# Tuning a minibinder against a phage tail spike protein

The target is the Peptidase S74 domain of a probable tail spike protein from Klebsiella phage 0507-KN2-1. The site combines a helical patch, where nonpolar and charged side chains lie close together, with strands and loops rich in valine. The binder is an 81-residue miniprotein with a short strand followed by three helices.

Target sequence: SDVHYKMDIVELNDAEIECAKACAKLYRRYKLKTAVAIKGEDGARYHVGTIAQLVMQAFTDAGLDWTKYGIITYESWEASDAVVETVGAVYDEEGNELVPETIMVVTPAKEAGEIYMVRYDEFNSFVMAGQEARLQALEEK

Starting binder sequence: ERLRVEISEDMSLVEQARLLRRLLRRFPDDREAQRWYRRVEDQSESDDREAIRAFTRRFVEFIRSFIPRVVREARRRARRQ

The predicted pose of the binder on its target:
Amino acid sequence: SDVHYKMDIVELNDAEIECAKACAKLYRRYKLKTAVAIKGEDGARYHVGTIAQLVMQAFTDAGLDWTKYGIITYESWEASDAVVETVGAVYDEEGNELVPETIMVVTPAKEAGEIYMVRYDEFNSFVMAGQEARLQALEEK
Amino acid sequence: ERLRVEISEDMSLVEQARLLRRLLRRFPDDREAQRWYRRVEDQSESDDREAIRAFTRRFVEFIRSFIPRVVREARRRARRQ
């Protein structure tokens, strides 16, 4: 991307390279629980990726603060109040119910929560930098 | 016999699928709800939180418009009879 939008442009340091090499060992195959719940185990597909908490640990083990890197993101939110609206039933001229009475409950955030995520484009770029360093070391003559 | 519709911007894809199943039991021929069920199935194969959040916002908008639309269509049929 355009250099005019970036600052502090440097090569990865030794600690970052070692962390990247460790991260290369953290790819896993898994199924998503949501897909299993909706599509069944046979319908849910395999994915290859990583686990945010494993990546966070790799950073900590390398003496790095993962909160300073865009590779891991964190979000949290608070619970909010519900808004309730009632929509009356609809009948035809013969008295048959066409649409039942409907209660709409809208809750922007039902529960407080938090989540850790991996930005895979950044994670994969990081891992590739570590692998390039390994290859250069092997090729040095 | 009341229809209770609970929606939230943090509702899970599982909750979205459950709601669509309930709506499709009452309105089995609704093509938009049928299409949304397939979209939920497809979206369930992603752990991209931003994509899931954007998808969920669109789902909530769909549900908010669903009941008024069905009511409006039902009222038009009732007046023509």

Every structure and every effect on binding described here comes from computation, not from experiment.

Each mutant is built from, and compared with, the best design so far, called the reference. Mutated positions always belong to the binder, and target residues are marked as such.

## 1. Positions 6, 7 and 71

The first mutant changes E to S at position 6 and I to A at position 7, in the strand, and V to A at position 71, in helix 3. It ranks about level with the starting design, which remains the reference.

A7 keeps the backbone hydrogen bond to target V105 but loses the one to target T107, and A71 touches target V90 without reaching target V99. Binder S8 now pairs with the backbone of target V106, which may offset these losses.

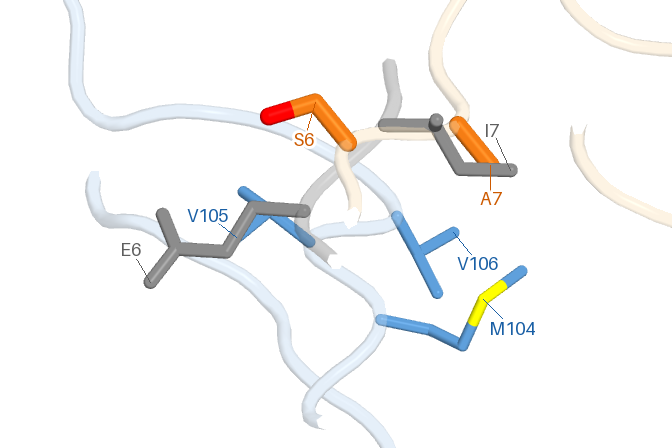
I to A at position 7 and E to S at position 6, with the old binder laid onto the new pose, old side chains in gray, new ones in orange and target M104, V105 and V106 in blue. Here and below, any dashes link polar atoms that lie close in one sampled model; the text follows the consensus of the predictions, so the two can differ.

## 2. Position 2

Changing R to M at position 2, in the N-terminal loop, leaves the ranking essentially unchanged, and the mutation is not kept.

Both side chains lie against target E101 and I103. Methionine resembles the nonpolar stem of arginine, so the positive charge seems to add little here.

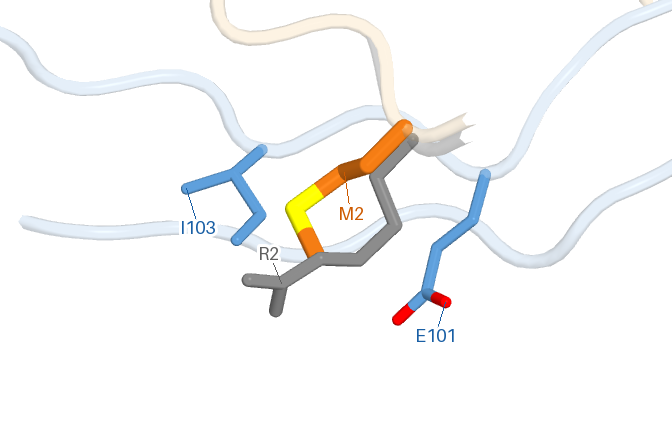
R to M at position 2, beside target E101 and I103.

## 3. Position 4

With R to I at position 4, just before the strand, the modelled interface holds steady, and so does the reference.

Arginine only grazes target I103 and V105, and isoleucine only the former. The position is probably too peripheral for a more hydrophobic side chain to matter.

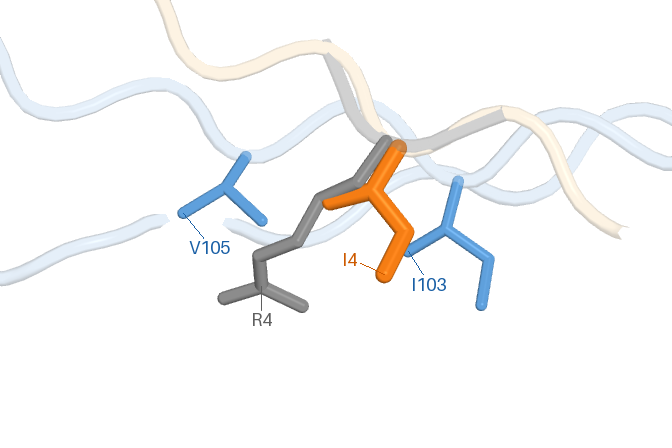
R to I at position 4, near target I103 and V105.

## 4. Positions 6, 10, 43 and 71

This mutant combines E to S at position 6, D to P at position 10, Q to M at position 43 and V to A at position 71. It ranks higher and becomes the reference.

In the loop after the strand, P10 rests against target K110, giving up the salt bridge and hydrogen bond that aspartate made there. S6 leaves target V105, A71 retains target V90, and position 43, in helix 2, has no lasting contact either way. Since contacts are mostly lost, they do not explain the gain. Proline may usefully stiffen the loop, but its effect is not isolated.

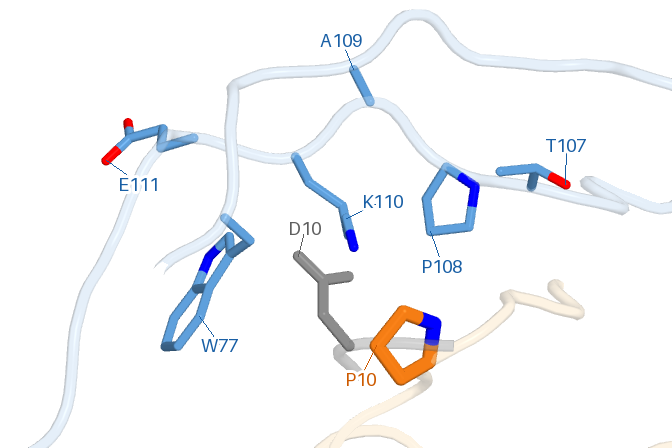
D to P at position 10, with target W77 and the stretch from T107 to E111.

## 5. Positions 7, 14, 53 and 67

Ring-bearing side chains arrive together: I to Y at position 7, V to F at position 14, R to H at position 53 and I to Y at position 67. The mutant ranks about the same and is set aside.

Y7 gains a hydrogen bond to target E75, while H53, in helix 3, loses arginine's salt bridge to that glutamate. In helix 1, F14 meets target A37 instead of I38, and in helix 3, Y67 settles against target V87 and T102. Gains and losses may cancel.

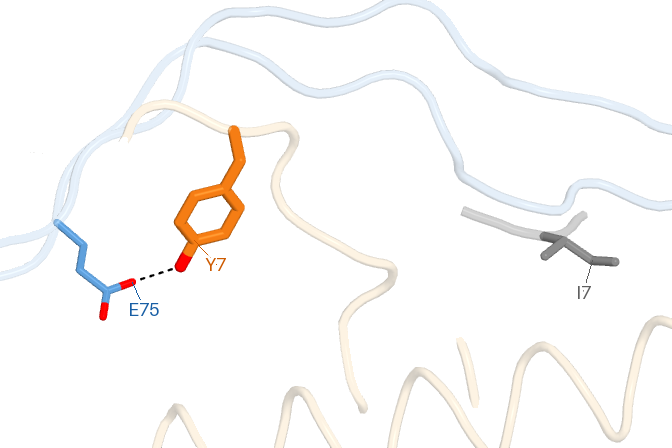
I to Y at position 7 near target E75, with the old binder laid onto the new pose.

## 6. Position 8

S to G at position 8, in the loop after the strand, makes no clear difference to the ranking, so serine stays.

Serine merely brushes target T107, and glycine has similarly faint contact with target V105, V106 and P108. Removing the side chain appears to sacrifice little.

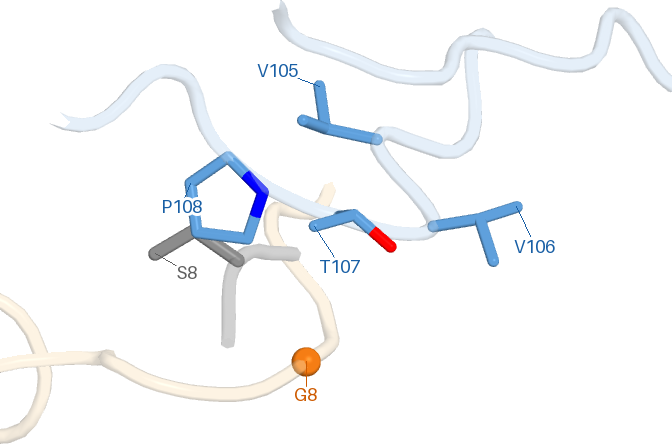
S to G at position 8, alongside target V105 to P108.

## 7. Position 75

Here the mutation is R to E at position 75, in helix 3. The modelled interface deteriorates, and arginine is retained.

R75 lies against target L98, whereas E75 of the binder lies against target V90. No salt bridge is lost, so the contacts offer no clear cause. One possibility is that a negative charge suits this target loop poorly, since it includes the acidic D92.

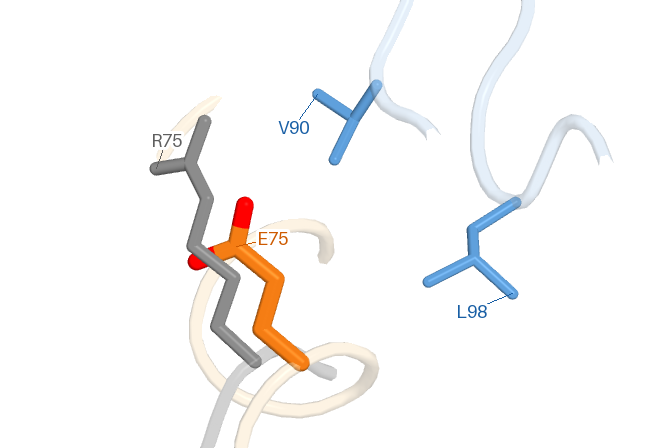
R to E at position 75, with target V90 and L98.

## 8. Positions 2, 45 and 53

A mutant carrying R to N at position 2, E to Y at position 45 and R to F at position 53 ranks far lower and is discarded.

It cannot be placed reliably on the target, so only the old contacts can guide us. Binder E45, in helix 2, forms a salt bridge with target K39 and hydrogen bonds with target H47 and the backbone of target R45. Binder R53 pairs with target E75, while R2 has no stable partner. Uncharged aromatic rings cannot reproduce those salt bridges, which plausibly contributes to the fall.

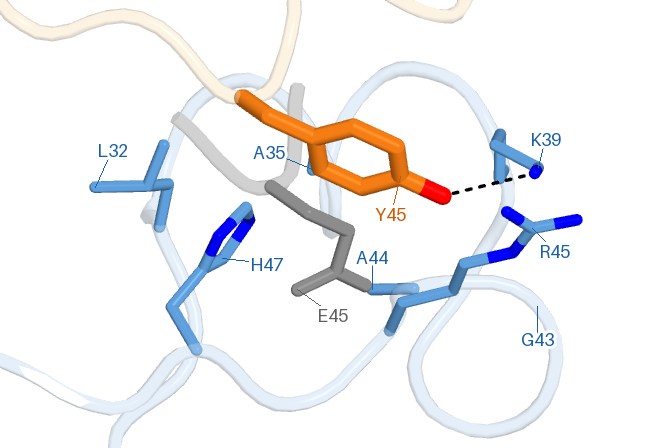
E to Y at position 45, among target residues including K39, R45 and H47.

## 9. Positions 3, 17, 45 and 74

Next come L to K at position 3, A to I at position 17, E to K at position 45 and A to M at position 74. The modelled interface deteriorates sharply, and the reference stands.

Again no dependable pose emerges. Lysine at 45 would bring a positive charge toward target K39, and isoleucine might crowd target I38 where A17 fits in helix 1. L3 and A74 had little or no contact. The loss of E45, shared with mutant 8, is a likely cause, though it is not tested alone.

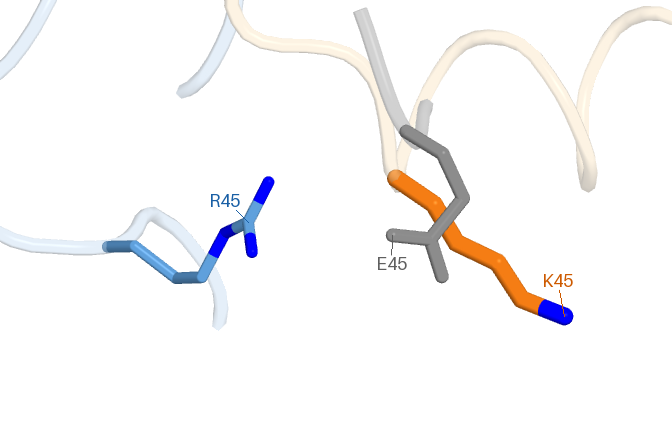
E to K at position 45 near target R45, with the old binder laid onto the new pose.

## 10. Position 7

On changing I to V at position 7, in the strand, the modelled interface improves. This mutant is the new reference.

Neither side chain holds a steady contact with the target, although binder V14 now reaches target T34. Valine keeps the branching that suits a strand while being a carbon smaller. The benefit may be indirect, as nothing at position 7 itself explains it.

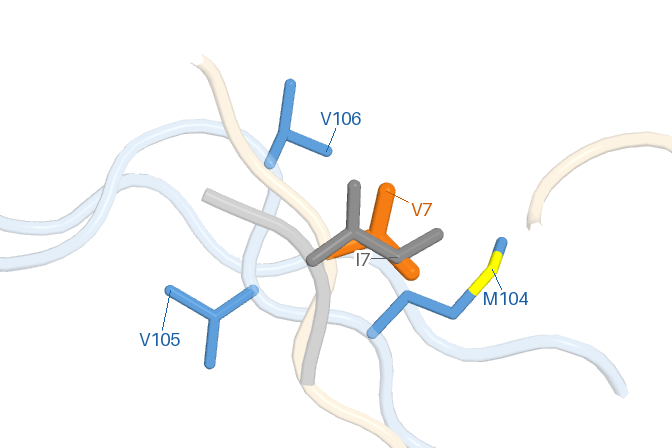
I to V at position 7, with target M104, V105 and V106.

## 11. Positions 6, 7, 10 and 71

Starting residues return through S to E at position 6, V to I at position 7, P to D at position 10 and A to V at position 71. The result ranks far lower and is not kept.

E6 and I7 engage target V105 and T107, but position 10 loses its backbone hydrogen bond to target K110. Binder E15 also loses its salt bridge to that lysine, and V14 leaves target T34. More strand pairing thus need not mean a better design. Only M43 separates this mutant from the start, suggesting that it cannot account for the earlier gains by itself.

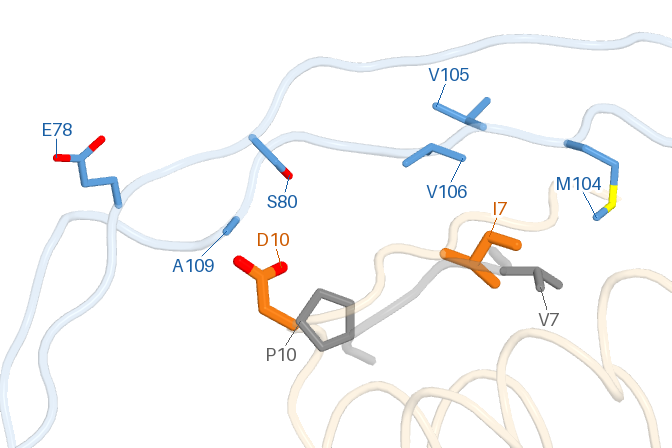
V to I at position 7 and P to D at position 10, with target residues including M104, V105, V106 and A109.

## 12. Position 71

A to R at position 71, in helix 3, ranks on a par with the reference, which keeps its alanine.

Arginine gives up the contact with target V90 and only skims target V87 and G88. The pose shifts, bringing the binder's strand against target S76. A long side chain is apparently tolerated here, perhaps because the complex can rearrange.

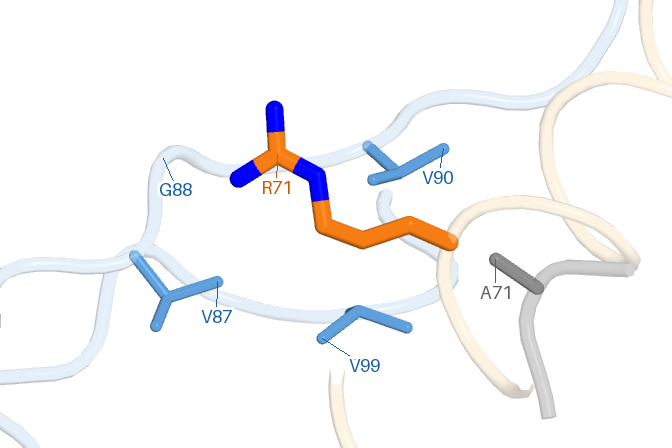
A to R at position 71, with target V87, G88, V90 and V99.

## 13. Positions 5, 6, 7 and 41

The strand receives V to I at position 5, S to V at position 6 and V to I at position 7, and helix 2 receives E to L at position 41. This mutant ranks lower and is dropped.

The more hydrophobic strand gains packing and backbone hydrogen bonds along target T102 to V106. However, L41 hardly reaches target K39, against which glutamate rested. As in mutant 11, binder V14 loses target T34 and binder E15 loses target K110, hinting that this strand pairing has a cost elsewhere.

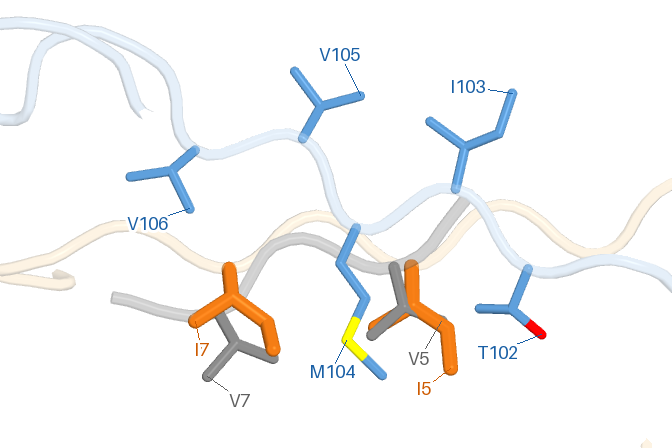
V to I at positions 5 and 7, along target T102 to V106.

## 14. Positions 9, 47 and 60

The mutations are E to D at position 9, D to E at position 47 and V to L at position 60. The mutant ranks slightly higher, and all are carried into the new reference.

In the loop after helix 2, D47 made only glancing contacts. The longer glutamate hydrogen bonds to target Y30 and lies against target Y30 and L32. D9 lightly touches target K110, and L60, in helix 3, lightly touches target V106. Extra reach at 47 is a plausible explanation, but helix 1 also gains contacts with target T102 and M104, and the contributions cannot be separated.

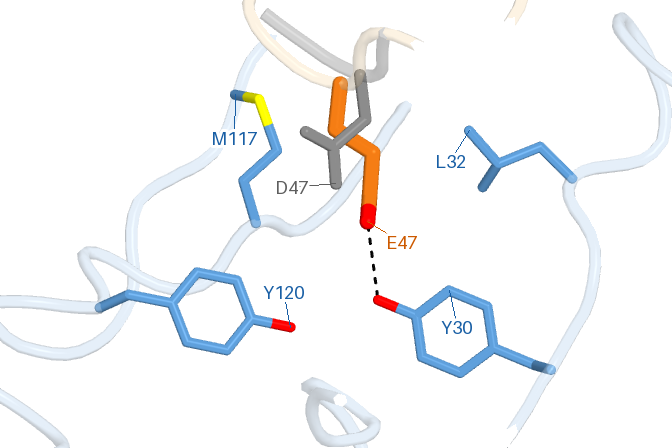
D to E at position 47, with target Y30, L32, M117 and Y120.

## 15. Positions 6, 26, 44 and 68

Under S to E at position 6, R to Y at position 26, S to A at position 44 and P to R at position 68, the modelled interface deteriorates. None is adopted.

In helix 1, Y26 meets target P100 in place of arginine's hydrogen bond to target T102. A44 preserves serine's contacts with target T34 and A35, while E6 and R68 find no stable partner. The pose shifts and binder R49 leaves target M117, so the loss may reflect this wider rearrangement.

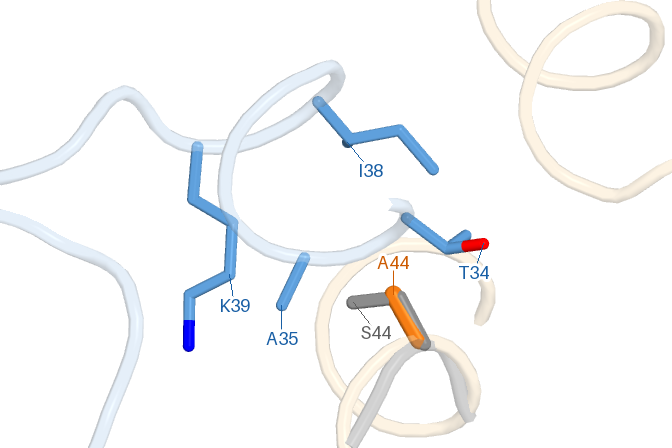
S to A at position 44, with target T34, A35, I38 and K39.

## 16. Positions 1, 7 and 19

Side chains shrink with E to G at position 1, V to A at position 7 and L to A at position 19. The ranking hardly moves, and the reference is unchanged.

In the reference, V7 now touches target E75 and pairs with the backbone of target S76. In the mutant's shifted pose, A7 makes a backbone hydrogen bond to target K110 instead. A19, in helix 1, still reaches target M104, and position 1 stays free. New contacts from binder L3 to target A82, V83 and V84 may compensate for those lost.

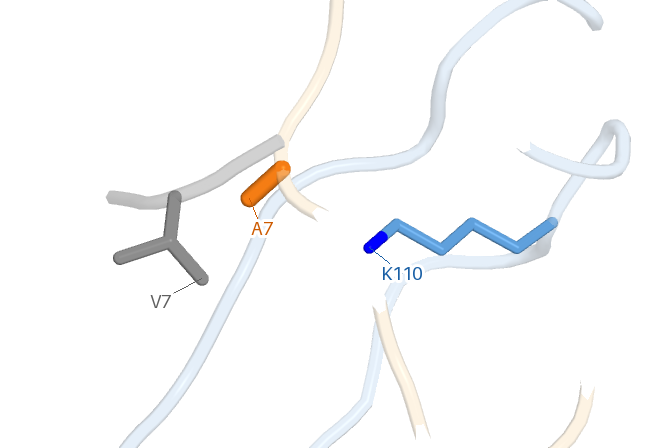
V to A at position 7 near target K110, with the old binder laid onto the new pose.

## 17. Positions 10, 22, 36 and 53

This mutant has P to N at position 10, R to E at position 22, W to Y at position 36 and R to E at position 53. It ranks lower and goes no further.

E53 replaces a salt bridge to target E75 with a nearby like charge, which is expected to repel. E22, in helix 1, loses the hydrogen bond to the backbone of target I103. Position 10 switches from target T107 to K110, and position 36 has no steady contact. Repulsion is a reasonable suspect, although the other mutations and a shifted pose blur the picture.

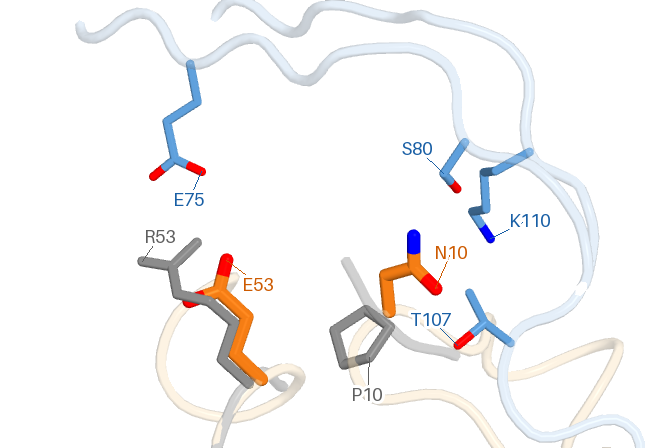
P to N at position 10 and R to E at position 53, with target E75, S80, T107 and K110.

## 18. Positions 17, 44 and 46

Combining A to Y at position 17, S to F at position 44 and S to G at position 46 gives a mutant that ranks far lower. The reference is retained.

Its placement on the target is too uncertain to read. In the reference, the small A17 sits against target I38, and S44 against target T34 and A35. Aromatic rings probably cannot fit against this target helix. Glycine may also loosen the loop at 46, where serine only grazed target L32.

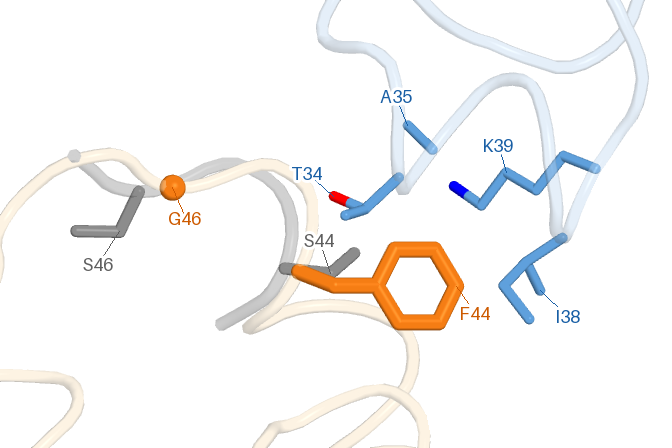
S to F at position 44 and S to G at position 46, with target T34, A35, I38 and K39.

## 19. Positions 6, 7 and 47

With S to E at position 6, V to I at position 7 and E to D at position 47, the modelled interface deteriorates, leaving the reference in place.

E6 brings a negative charge close to target E78. I7 still touches target E75 but lacks the backbone pairing with target S76, and the shorter D47 keeps target L32 but loses target Y30. Any of these could contribute.

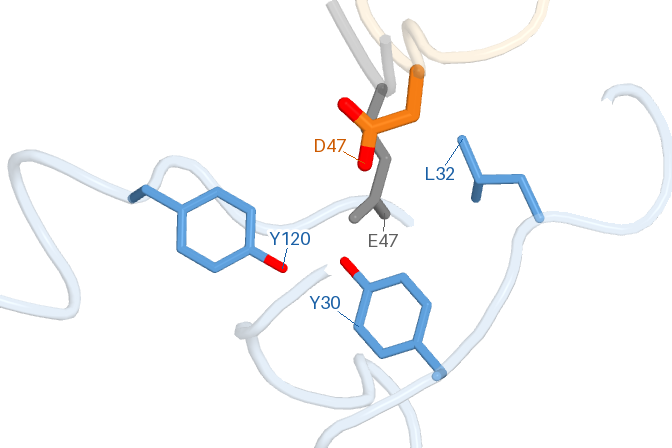
E to D at position 47, with target Y30, L32 and Y120.

## The resulting design

Mutant 14 is the best overall. It ranks far higher than the start, and its interface is predicted with confidence. It carries S6, P10, M43 and A71 from mutant 4, V7 from mutant 10, and its own D9, E47 and L60.

Final binder sequence: ERLRVSVSDPMSLVEQARLLRRLLRRFPDDREAQRWYRRVEDMSESEDREAIRAFTRRFLEFIRSFIPRVAREARRRARRQ

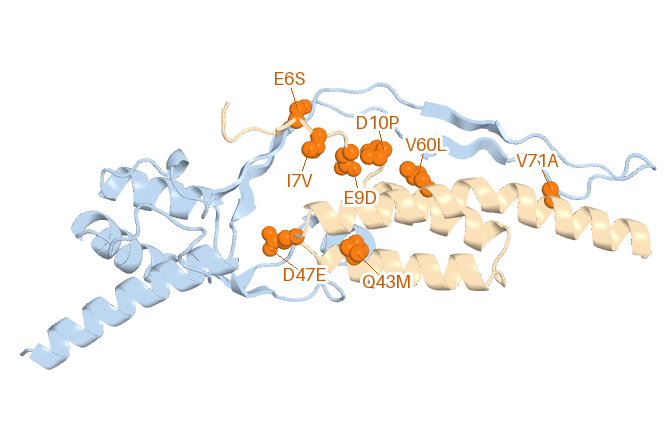
The whole final complex, with the target in pale blue, the binder in pale orange and side chains that differ from the start as orange spheres.

## What this target wants from a binder

The predictions favor a polar anchor around the end of helix 2. Glutamate at 45 engages target K39, R45 and H47, glutamate at 47 reaches target Y30, and arginines at 49 and 53 pair with target E75, although histidine at 53 is tolerated in one combination. Against the target helix bearing T34, A35 and I38, they favor small residues at 17 and 44, supported by nonpolar ones at 13 and 14. Binder R22 and R26 add hydrogen bonds to target I103 and T102, while helix 3 covers target V87, V90 and L98.

The N-terminal segment changes partners between models, and extra pairing with target V105 brings no consistent benefit. The favored combination is serine at 6, valine at 7 and proline at 10, of which only valine's advantage over isoleucine is shown alone.

The predictions disfavor glutamate at 75. They also argue against tyrosine or lysine at 45, bulk at 17 and 44, and acidic side chains facing target E75 or E78, though these lessons are inferred from mutants with several changes.